# A minibinder against ribosomal protein L14, mutation by mutation

We start with an 86-residue minibinder that lays three strands and their neighboring loops against its target, the 50S ribosomal protein L14 from Eubacteriales.

Here is the binder: SEYNFKIPGIFPLSPDFVSVLVFMKDEDVSEEEVRAVGEIVGREVVRKMGPKKVEVFIYKPGAKPSVKNPPLKQYTWSAEEILAMQ

And here is the target: MVFEEGQVVVSQAGHDKGNLYCVIGVDGEFLLLADGKRKKVDRPKRKRRSHAAGAGYPAHPHVLSLRRNGQSPADSELRRALAAVRDQMSSDQGGNTLGKK

A model of the two together, with the target as the first chain:
């Protein structure tokens, strides 16, 4: 599978197996991964692409937009975006629910 | 009722700013239809989540969002703007 900037991935190996990250760069066989928490945008995790898998959720559209304009996301933006992905992963309602209550 | 689009992801960026990813279900849509979808989605996000600003990215069905594959349309509205459009 080809990984691209903005995608959300799950670590498949190592002590961080199961962690979610956003791809903020690709360097050959390695992905540059950040979650805005333990792996901040200015110190991303470098992980071999064979040790990551897509989370089954779409690329982060705001991250893609920033990268088209030569910019990087803020750590807080990544934290919030990954929390949103986790919420969607725990919901079996599909993608059309905008919340309730 | 069923919409001609789907929302696979909602991406809060701050308490006041939310980005939304939208895929149209139909390949052959007019600019007016795309705009209407953006307005519907933007209004729903503002009404239900309450950000001051919303950003809506709309793609064709089956598109792979990437740095090199931009959306059909990208809208950015303040809450005031989108709520006034009705």
């Amino acid at each position: 599978m080809v990984f691209e900037e903005g995608q959300v991935v799950v670590s498949q190996a190592g002590h961080d197996k199961g962690n979610l990250y956003c791809v903020i760069g690709v360097d050959g066989e390695f992905l540059l991964l950040a979650d805005g928490k333990r792996k901040k945008v200015d110190r991303p995790k470098r992980k071999r692409r064979s040790h990551a898998a897509g989370a089954g959720y779409p690329a982060h559209p705001h991250v893609l937009s920033l990268r088209r304009n030569g910019q990087s996301p803020a750590d807080s933006e990544l934290r919030r975006a990954l929390a949103a992905v986790r919420d969607q992963m725990s919901s079996d309602q599909g993608g059309n629910t905008l919340g309730k209550k | 009722s069923e919409y001609n689009f789907k929302i696979p992801g909602i991406f809060p960026l701050s308490p006041d700013f939310v980005s939304v990813l939208v895929f149209m279900k139909d390949e052959d849509v007019s600019e007016e239809e795309v705009r209407a979808v953006g307005e519907i989605v933007g209004r729903e996000v503002v009404r239900k989540m309450g950000p001051k600003k919303v950003e809506v990215f709309i793609y064709k069905p089956g598109a792979k969002p990437s740095v090199k594959n931009p959306p059909l349309k990208q809208y950015t509205w303040s809450a005031e703007e989108i709520l006034a459009m009705q």

Every structure we discuss is predicted, and every verdict on binding is computed from those structures rather than measured.

In the middle of the interface, the binder's Phe11, Leu13, Phe17, Leu21 and Phe57 gather around the target's His60, Pro61 and His62, and binder Glu55 hydrogen-bonds to that last histidine. On one flank, the binder's Tyr59 and its loop from Ser66 to Pro70 hold target Arg68. Elsewhere, binder Pro15 meets target Arg80, while binder Ile7, Glu44 and Lys48 touch target Leu98.

Each variant is made from the best design so far, which we call the incumbent, and is compared with it.

## Lys6Thr

In mutant Lys6Thr, predicted target binding is roughly preserved. This binder loop lysine only grazes target Asn96, and threonine makes no lasting contact, so there seems to be little to lose. We keep the starting design.

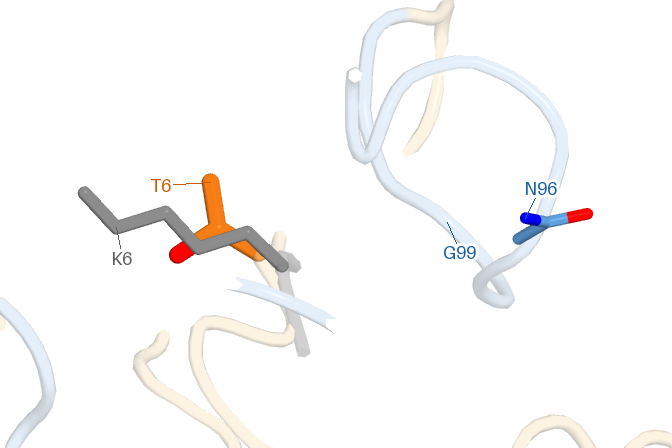
Lys6Thr near target Asn96 and Gly99, with the old side chain in gray, the new one in orange and target residues in blue. Here and below, any dashes link polar atoms that lie close in one sampled model; only those that persist from model to model count as bonds in the text.

## Phe11Asn

Carrying Phe11Asn, the modelled complex appears about as stable as the incumbent. On the binder's first strand, asparagine lies against target His60 and Pro61, as phenylalanine does, and adds a backbone hydrogen bond to His60. The pose shifts, bringing binder Leu13 to that histidine but giving up contacts elsewhere with target Pro61 and Leu98. Gains and losses may cancel, and the incumbent stands.

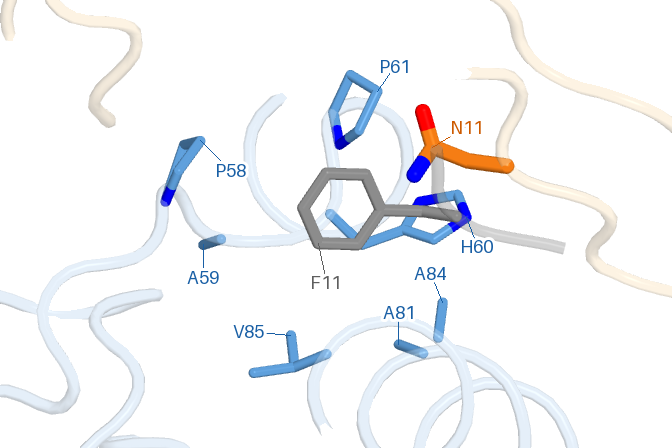
Phe11Asn among target residues including His60, Pro61, Ala81 and Ala84.

## Ile10Phe

The predicted effect of Ile10Phe on binding is about neutral. Isoleucine, on the first strand, makes a backbone hydrogen bond to target Gln88, while phenylalanine finds no regular partner. That bond looks dispensable in this pose. We keep isoleucine.

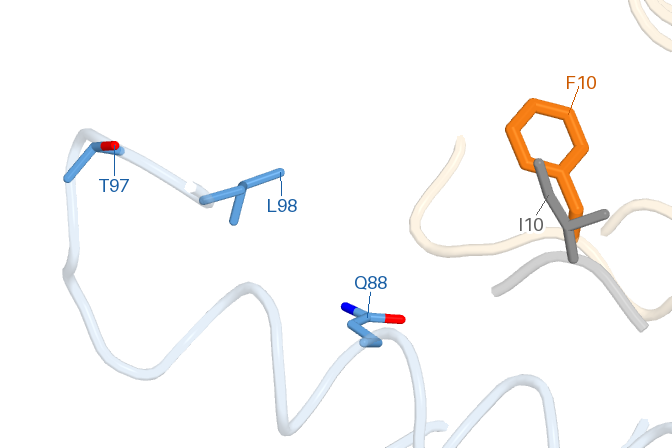
Ile10Phe with target Gln88, Thr97 and Leu98.

## Ser14Ala

Mutant Ser14Ala leaves computed target binding much as it is. Either residue at this first-strand position just brushes target Arg80, which suggests the serine hydroxyl contributes little. Binder Glu44 also loses touch with target Leu98. The mutation is not carried forward.

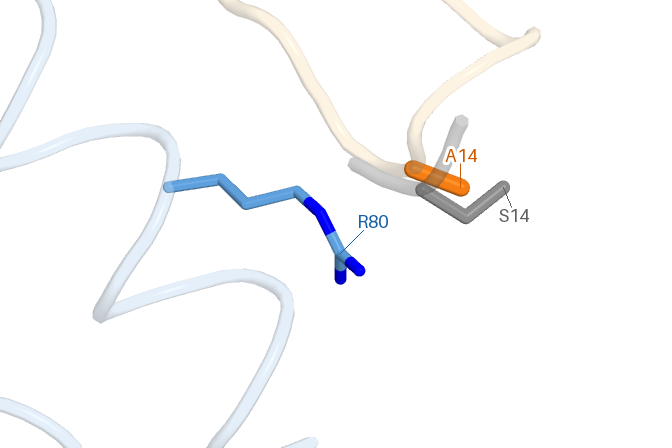
Ser14Ala beside target Arg80.

## Pro70Trp

With Pro70Trp, the modelled complex appears less stable than the incumbent. Both residues rest against target Arg68, so the contacts do not explain the drop. Perhaps proline's rigid ring helps shape this binder loop. Proline stays.

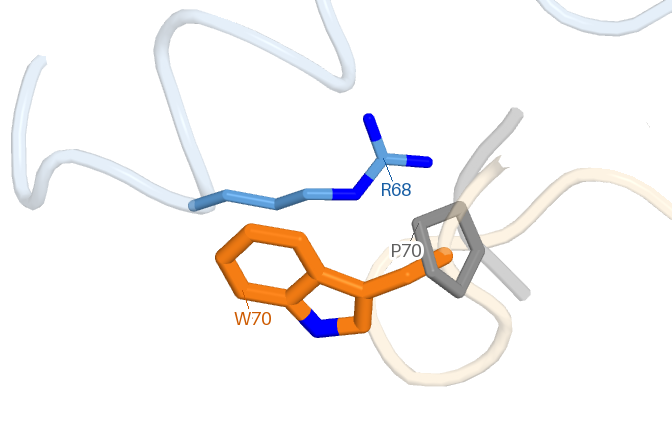
Pro70Trp beside target Arg68.

## Glu55Ala

The effect of Glu55Ala on predicted binding is severely detrimental. Glutamate reaches from the binder's third strand to hydrogen-bond with target His62. Alanine's methyl group cannot do that, and the variant cannot be reliably placed on the target. We infer that this bond helps anchor the sheet, and we keep glutamate.

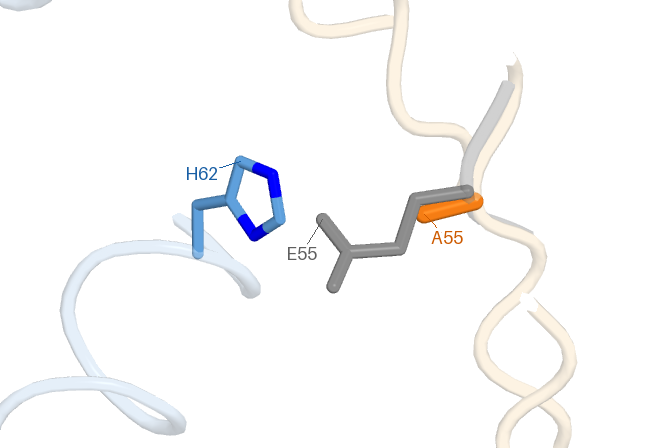
Glu55Ala beside target His62.

## Lys64Phe

In mutant Lys64Phe, predicted target binding is enhanced. The lysine in this binder loop has no settled contact, whereas phenylalanine lies against target Gly56, Tyr57 and Pro58. Glycine backbone, an aromatic residue and a proline plausibly offer a good surface for a flat, nonpolar ring.

The pose also moves. Binder Phe11 gains a backbone hydrogen bond to target His60, binder Leu13 reaches the same histidine, and binder Glu55 settles against target His62. In exchange, binder Phe57 leaves target His62, and binder Tyr59 loses its hydrogen bond to target Arg68. This variant becomes the incumbent.

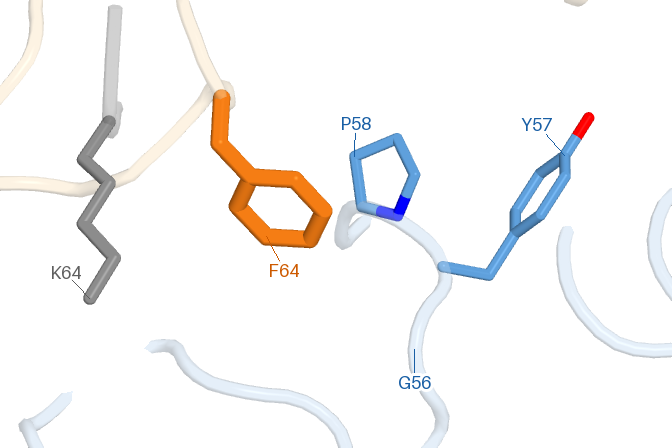
Lys64Phe with target Gly56, Tyr57 and Pro58.

## Ser14Asp

Carrying Ser14Asp, the modelled complex appears more stable than the incumbent. Serine skims target Arg80 and aspartate makes no persistent contact, so direct contacts give us no explanation. A negative charge near the arginine may attract it at a distance, which would also fit the lack of change with uncharged alanine. We carry Ser14Asp forward alongside Lys64Phe.

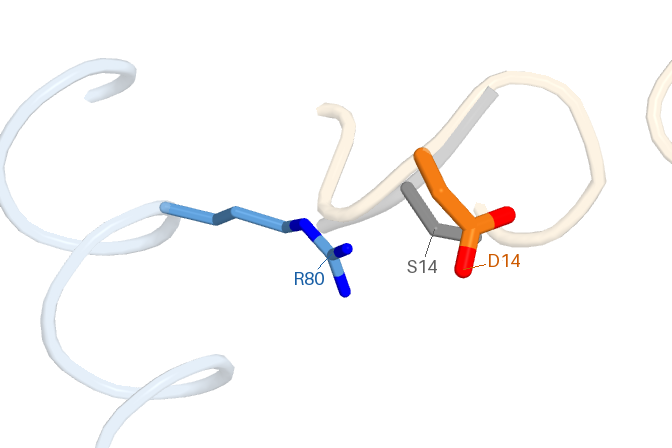
Ser14Asp beside target Arg80.

## Phe11Val

The computed effect of Phe11Val on binding is favorable. In the incumbent, phenylalanine touches target His60, Pro61, Ala84, Val85 and Gln88, with a backbone hydrogen bond to His60. Valine gives up that bond and nestles among target His60, Arg80 and Ala81.

As the binder resettles, its Ser19 meets target His60 and hydrogen-bonds to it. Binder Leu13 trades target His60 and Ala81 for Glu77, and binder Glu55 loses its packing against target His62 while keeping the hydrogen bond. A compact, nonpolar side chain that suits a strand may let the sheet seat better. Size alone may not be enough, since asparagine brings no gain in the starting design. Our incumbent is now Phe11Val + Ser14Asp + Lys64Phe.

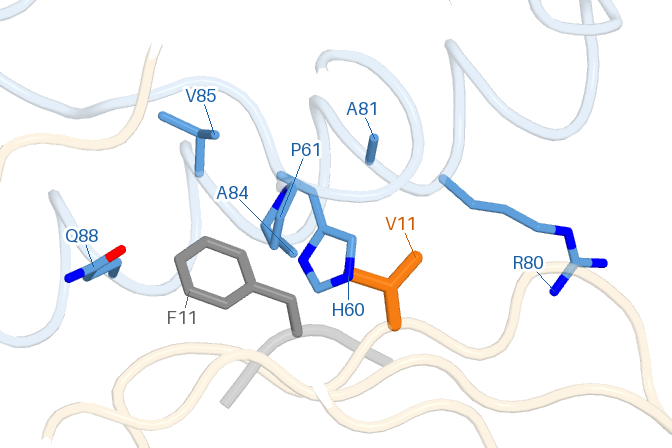
Phe11Val among target residues including His60, Pro61, Arg80 and Ala81.

## Val67Ser

In mutant Val67Ser, expected target binding is greatly diminished. This binder loop valine holds target Arg68 through both packing and a backbone hydrogen bond. With serine, no trustworthy pose emerges. Serine could in principle make the same backbone bond, so valine's nonpolar bulk probably matters. We keep it.

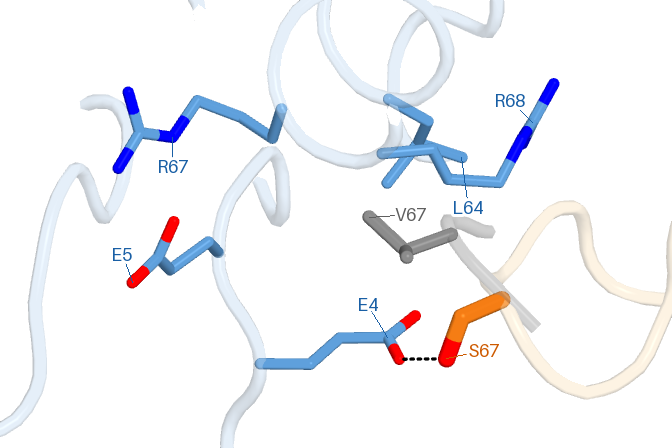
Val67Ser with target Glu4, Glu5, Leu64, Arg67 and Arg68.

## Phe64Gln

With Phe64Gln, the predicted complex appears far less stable than the incumbent. The ring's contacts with target Gly56, Tyr57 and Pro58 vanish, and glutamine puts nothing lasting in their place. Neither lysine nor glutamine engages this patch, suggesting that it prefers a nonpolar face to a flexible polar chain. Phenylalanine stays.

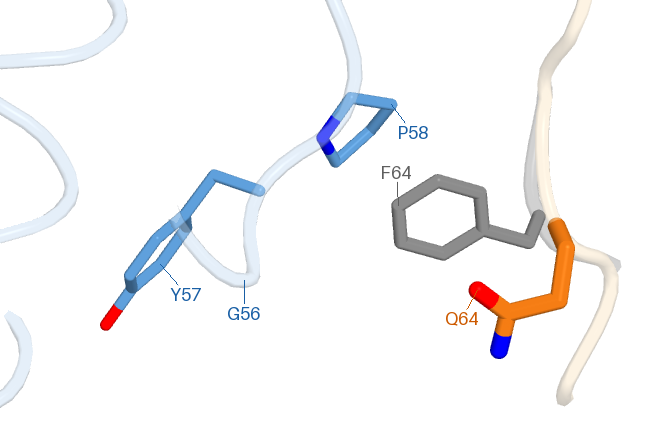
Phe64Gln with target Gly56, Tyr57 and Pro58.

## Tyr59Glu

The modelled effect of Tyr59Glu on binding is strongly detrimental. Tyrosine, on the third strand, covers target Pro61, and glutamate does not stay in contact. Although binder Pro70 regains target Arg68, binder Val11 loses target Arg80, binder Leu13 loses target Glu77, and binder Ser19 loses its hydrogen bond to target His60. A charge is probably a poor substitute for a ring against proline. We keep tyrosine.

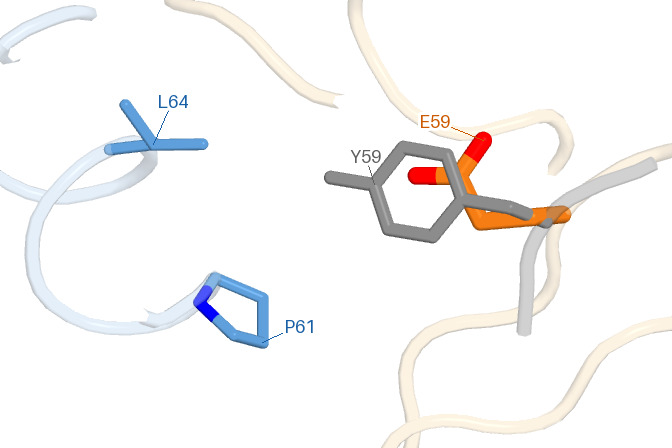
Tyr59Glu with target Pro61 and Leu64.

## Pro8Lys

In mutant Pro8Lys, predicted target binding is essentially preserved. Proline and lysine both make only glancing contact with target Gln88, so this binder loop position looks peripheral. The incumbent is unchanged.

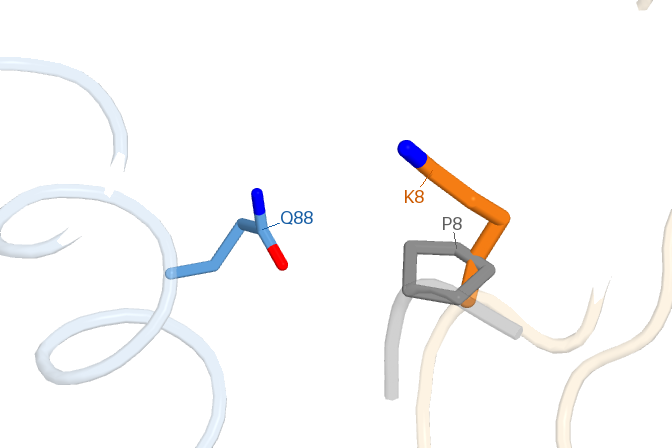
Pro8Lys beside target Gln88.

## Asn69Trp

Carrying Asn69Trp, the computed complex appears much less stable than the incumbent. Both residues hardly reach target Arg68, leaving the loss unexplained by contacts. Asparagine often supports tight turns, and a bulky tryptophan might disturb this binder loop. We retain asparagine.

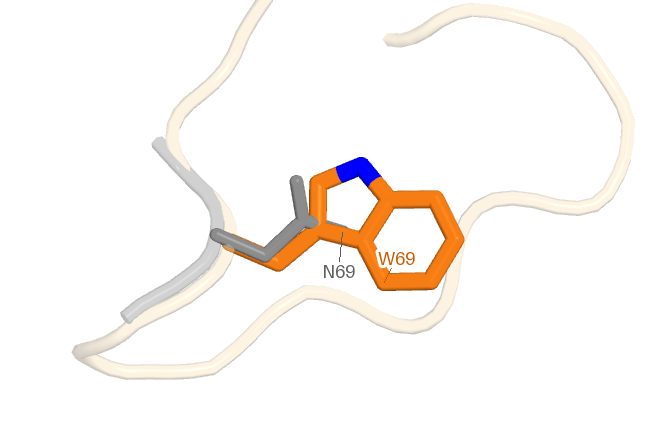
Asn69Trp, with no target residue close enough to be drawn.

## Pro12Phe

The effect of Pro12Phe on predicted binding is highly detrimental. Proline, on the first strand, makes a backbone hydrogen bond to target Arg80. Phenylalanine instead leans on target Ala59, His60 and Ala84, while binder Leu13 and Ser19 lose their packing with target Glu77 and His60, respectively. The new contacts apparently cannot make up for the old arrangement, and proline stays.

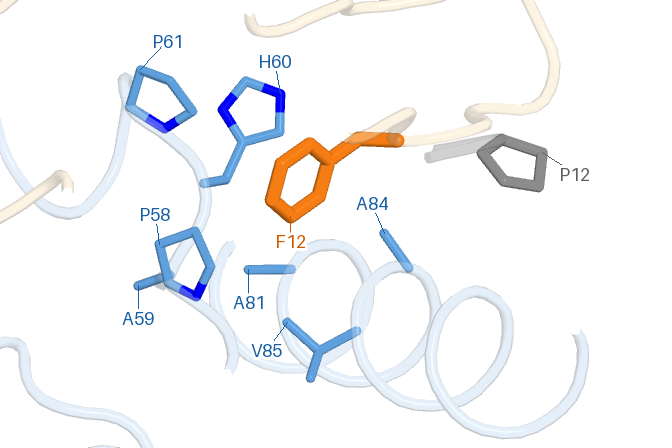
Pro12Phe, with the old binder laid onto the new pose, among target residues including Ala59, His60 and Ala84.

## Pro12Tyr

In mutant Pro12Tyr, computed target binding is sharply diminished. The backbone bond to target Arg80 gives way to a faint touch, and binder Ser19 lets go of target His60. Binder Pro70 picks up target Arg68 and binder Gln74 hydrogen-bonds to target Ser65, without making up the difference. Both aromatic replacements suggest that proline sets a local shape the interface relies on, so we keep it.

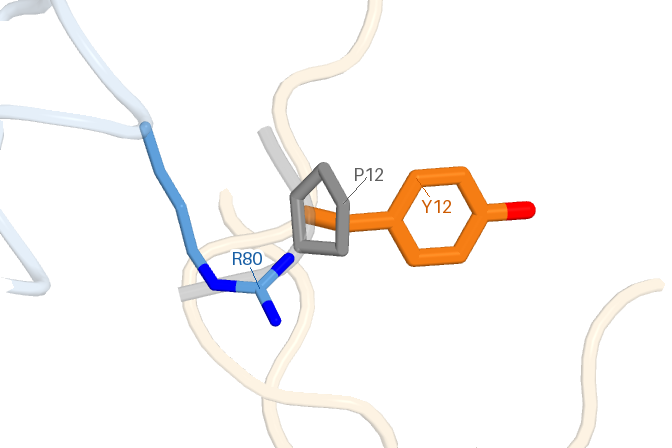
Pro12Tyr beside target Arg80.

## Ile10Met

With Ile10Met, the modelled complex appears far less stable than the incumbent. Isoleucine now only grazes target Ala84, and methionine has no consistent contact, which hardly explains so large a drop. Since phenylalanine is tolerated here in the starting design, isoleucine's branched shape may matter particularly to the first strand in its present pose. Isoleucine stays.

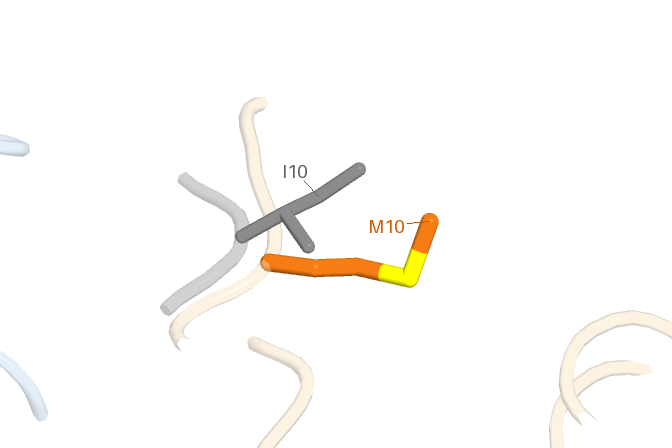
Ile10Met, with no target residue near enough to be drawn.

## Phe17Glu

The predicted effect of Phe17Glu on binding is heavily detrimental. Phenylalanine, on the second strand, rests against target His62, while glutamate finds no stable contact. Binder Ser19 also loses target His60, although binder Ser66 gains a hydrogen bond to target Glu4 and binder Pro70 meets target Arg68. Target His62 seems to need nonpolar cover from this position, even though it accepts a glutamate from binder position 55. We keep phenylalanine.

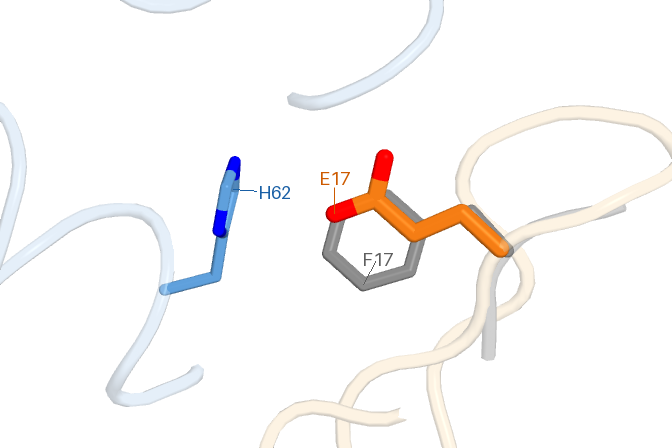
Phe17Glu beside target His62.

## Phe11Val + Ser14Asp + Lys64Phe

The best design overall carries Phe11Val + Ser14Asp + Lys64Phe. Its predicted binding is far better than that of the starting design, and its interface is modelled with confidence.

Here is its sequence: SEYNFKIPGIVPLDPDFVSVLVFMKDEDVSEEEVRAVGEIVGREVVRKMGPKKVEVFIYKPGAFPSVKNPPLKQYTWSAEEILAMQ

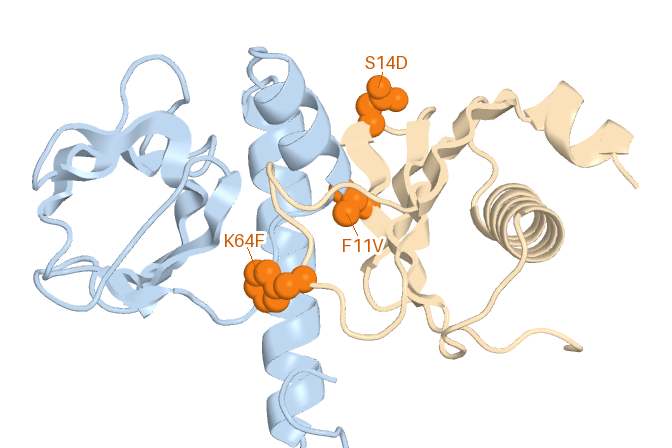
The whole final complex, with the target in pale blue, the binder in pale orange and the side chains that differ from the start as orange spheres.

So what does this target want? The predictions favor a binder sheet that covers target His60, Pro61 and His62 with nonpolar side chains and well-placed hydrogen bonds. The binder's Leu13, Phe17, Leu21, Phe57 and Tyr59 supply the cover, while its Ser19 and Glu55 partner the histidines.

Around that center, they favor an aromatic ring at binder position 64, facing target Gly56 to Pro58, and a valine at binder position 67, in a loop whose backbone holds target Arg68. Near target Arg80, they favor a compact valine at binder position 11, proline at 12 and aspartate at 14, the last perhaps for its charge.

They argue against putting polar or charged residues in place of binder Phe17, Tyr59, Phe64 or Val67, against removing the carboxylate of binder Glu55, and against large aromatics at binder positions 12, 69 and 70. They also favor keeping binder Ile10 and Asn69, a reminder that a residue can matter to the modelled complex while scarcely meeting the target.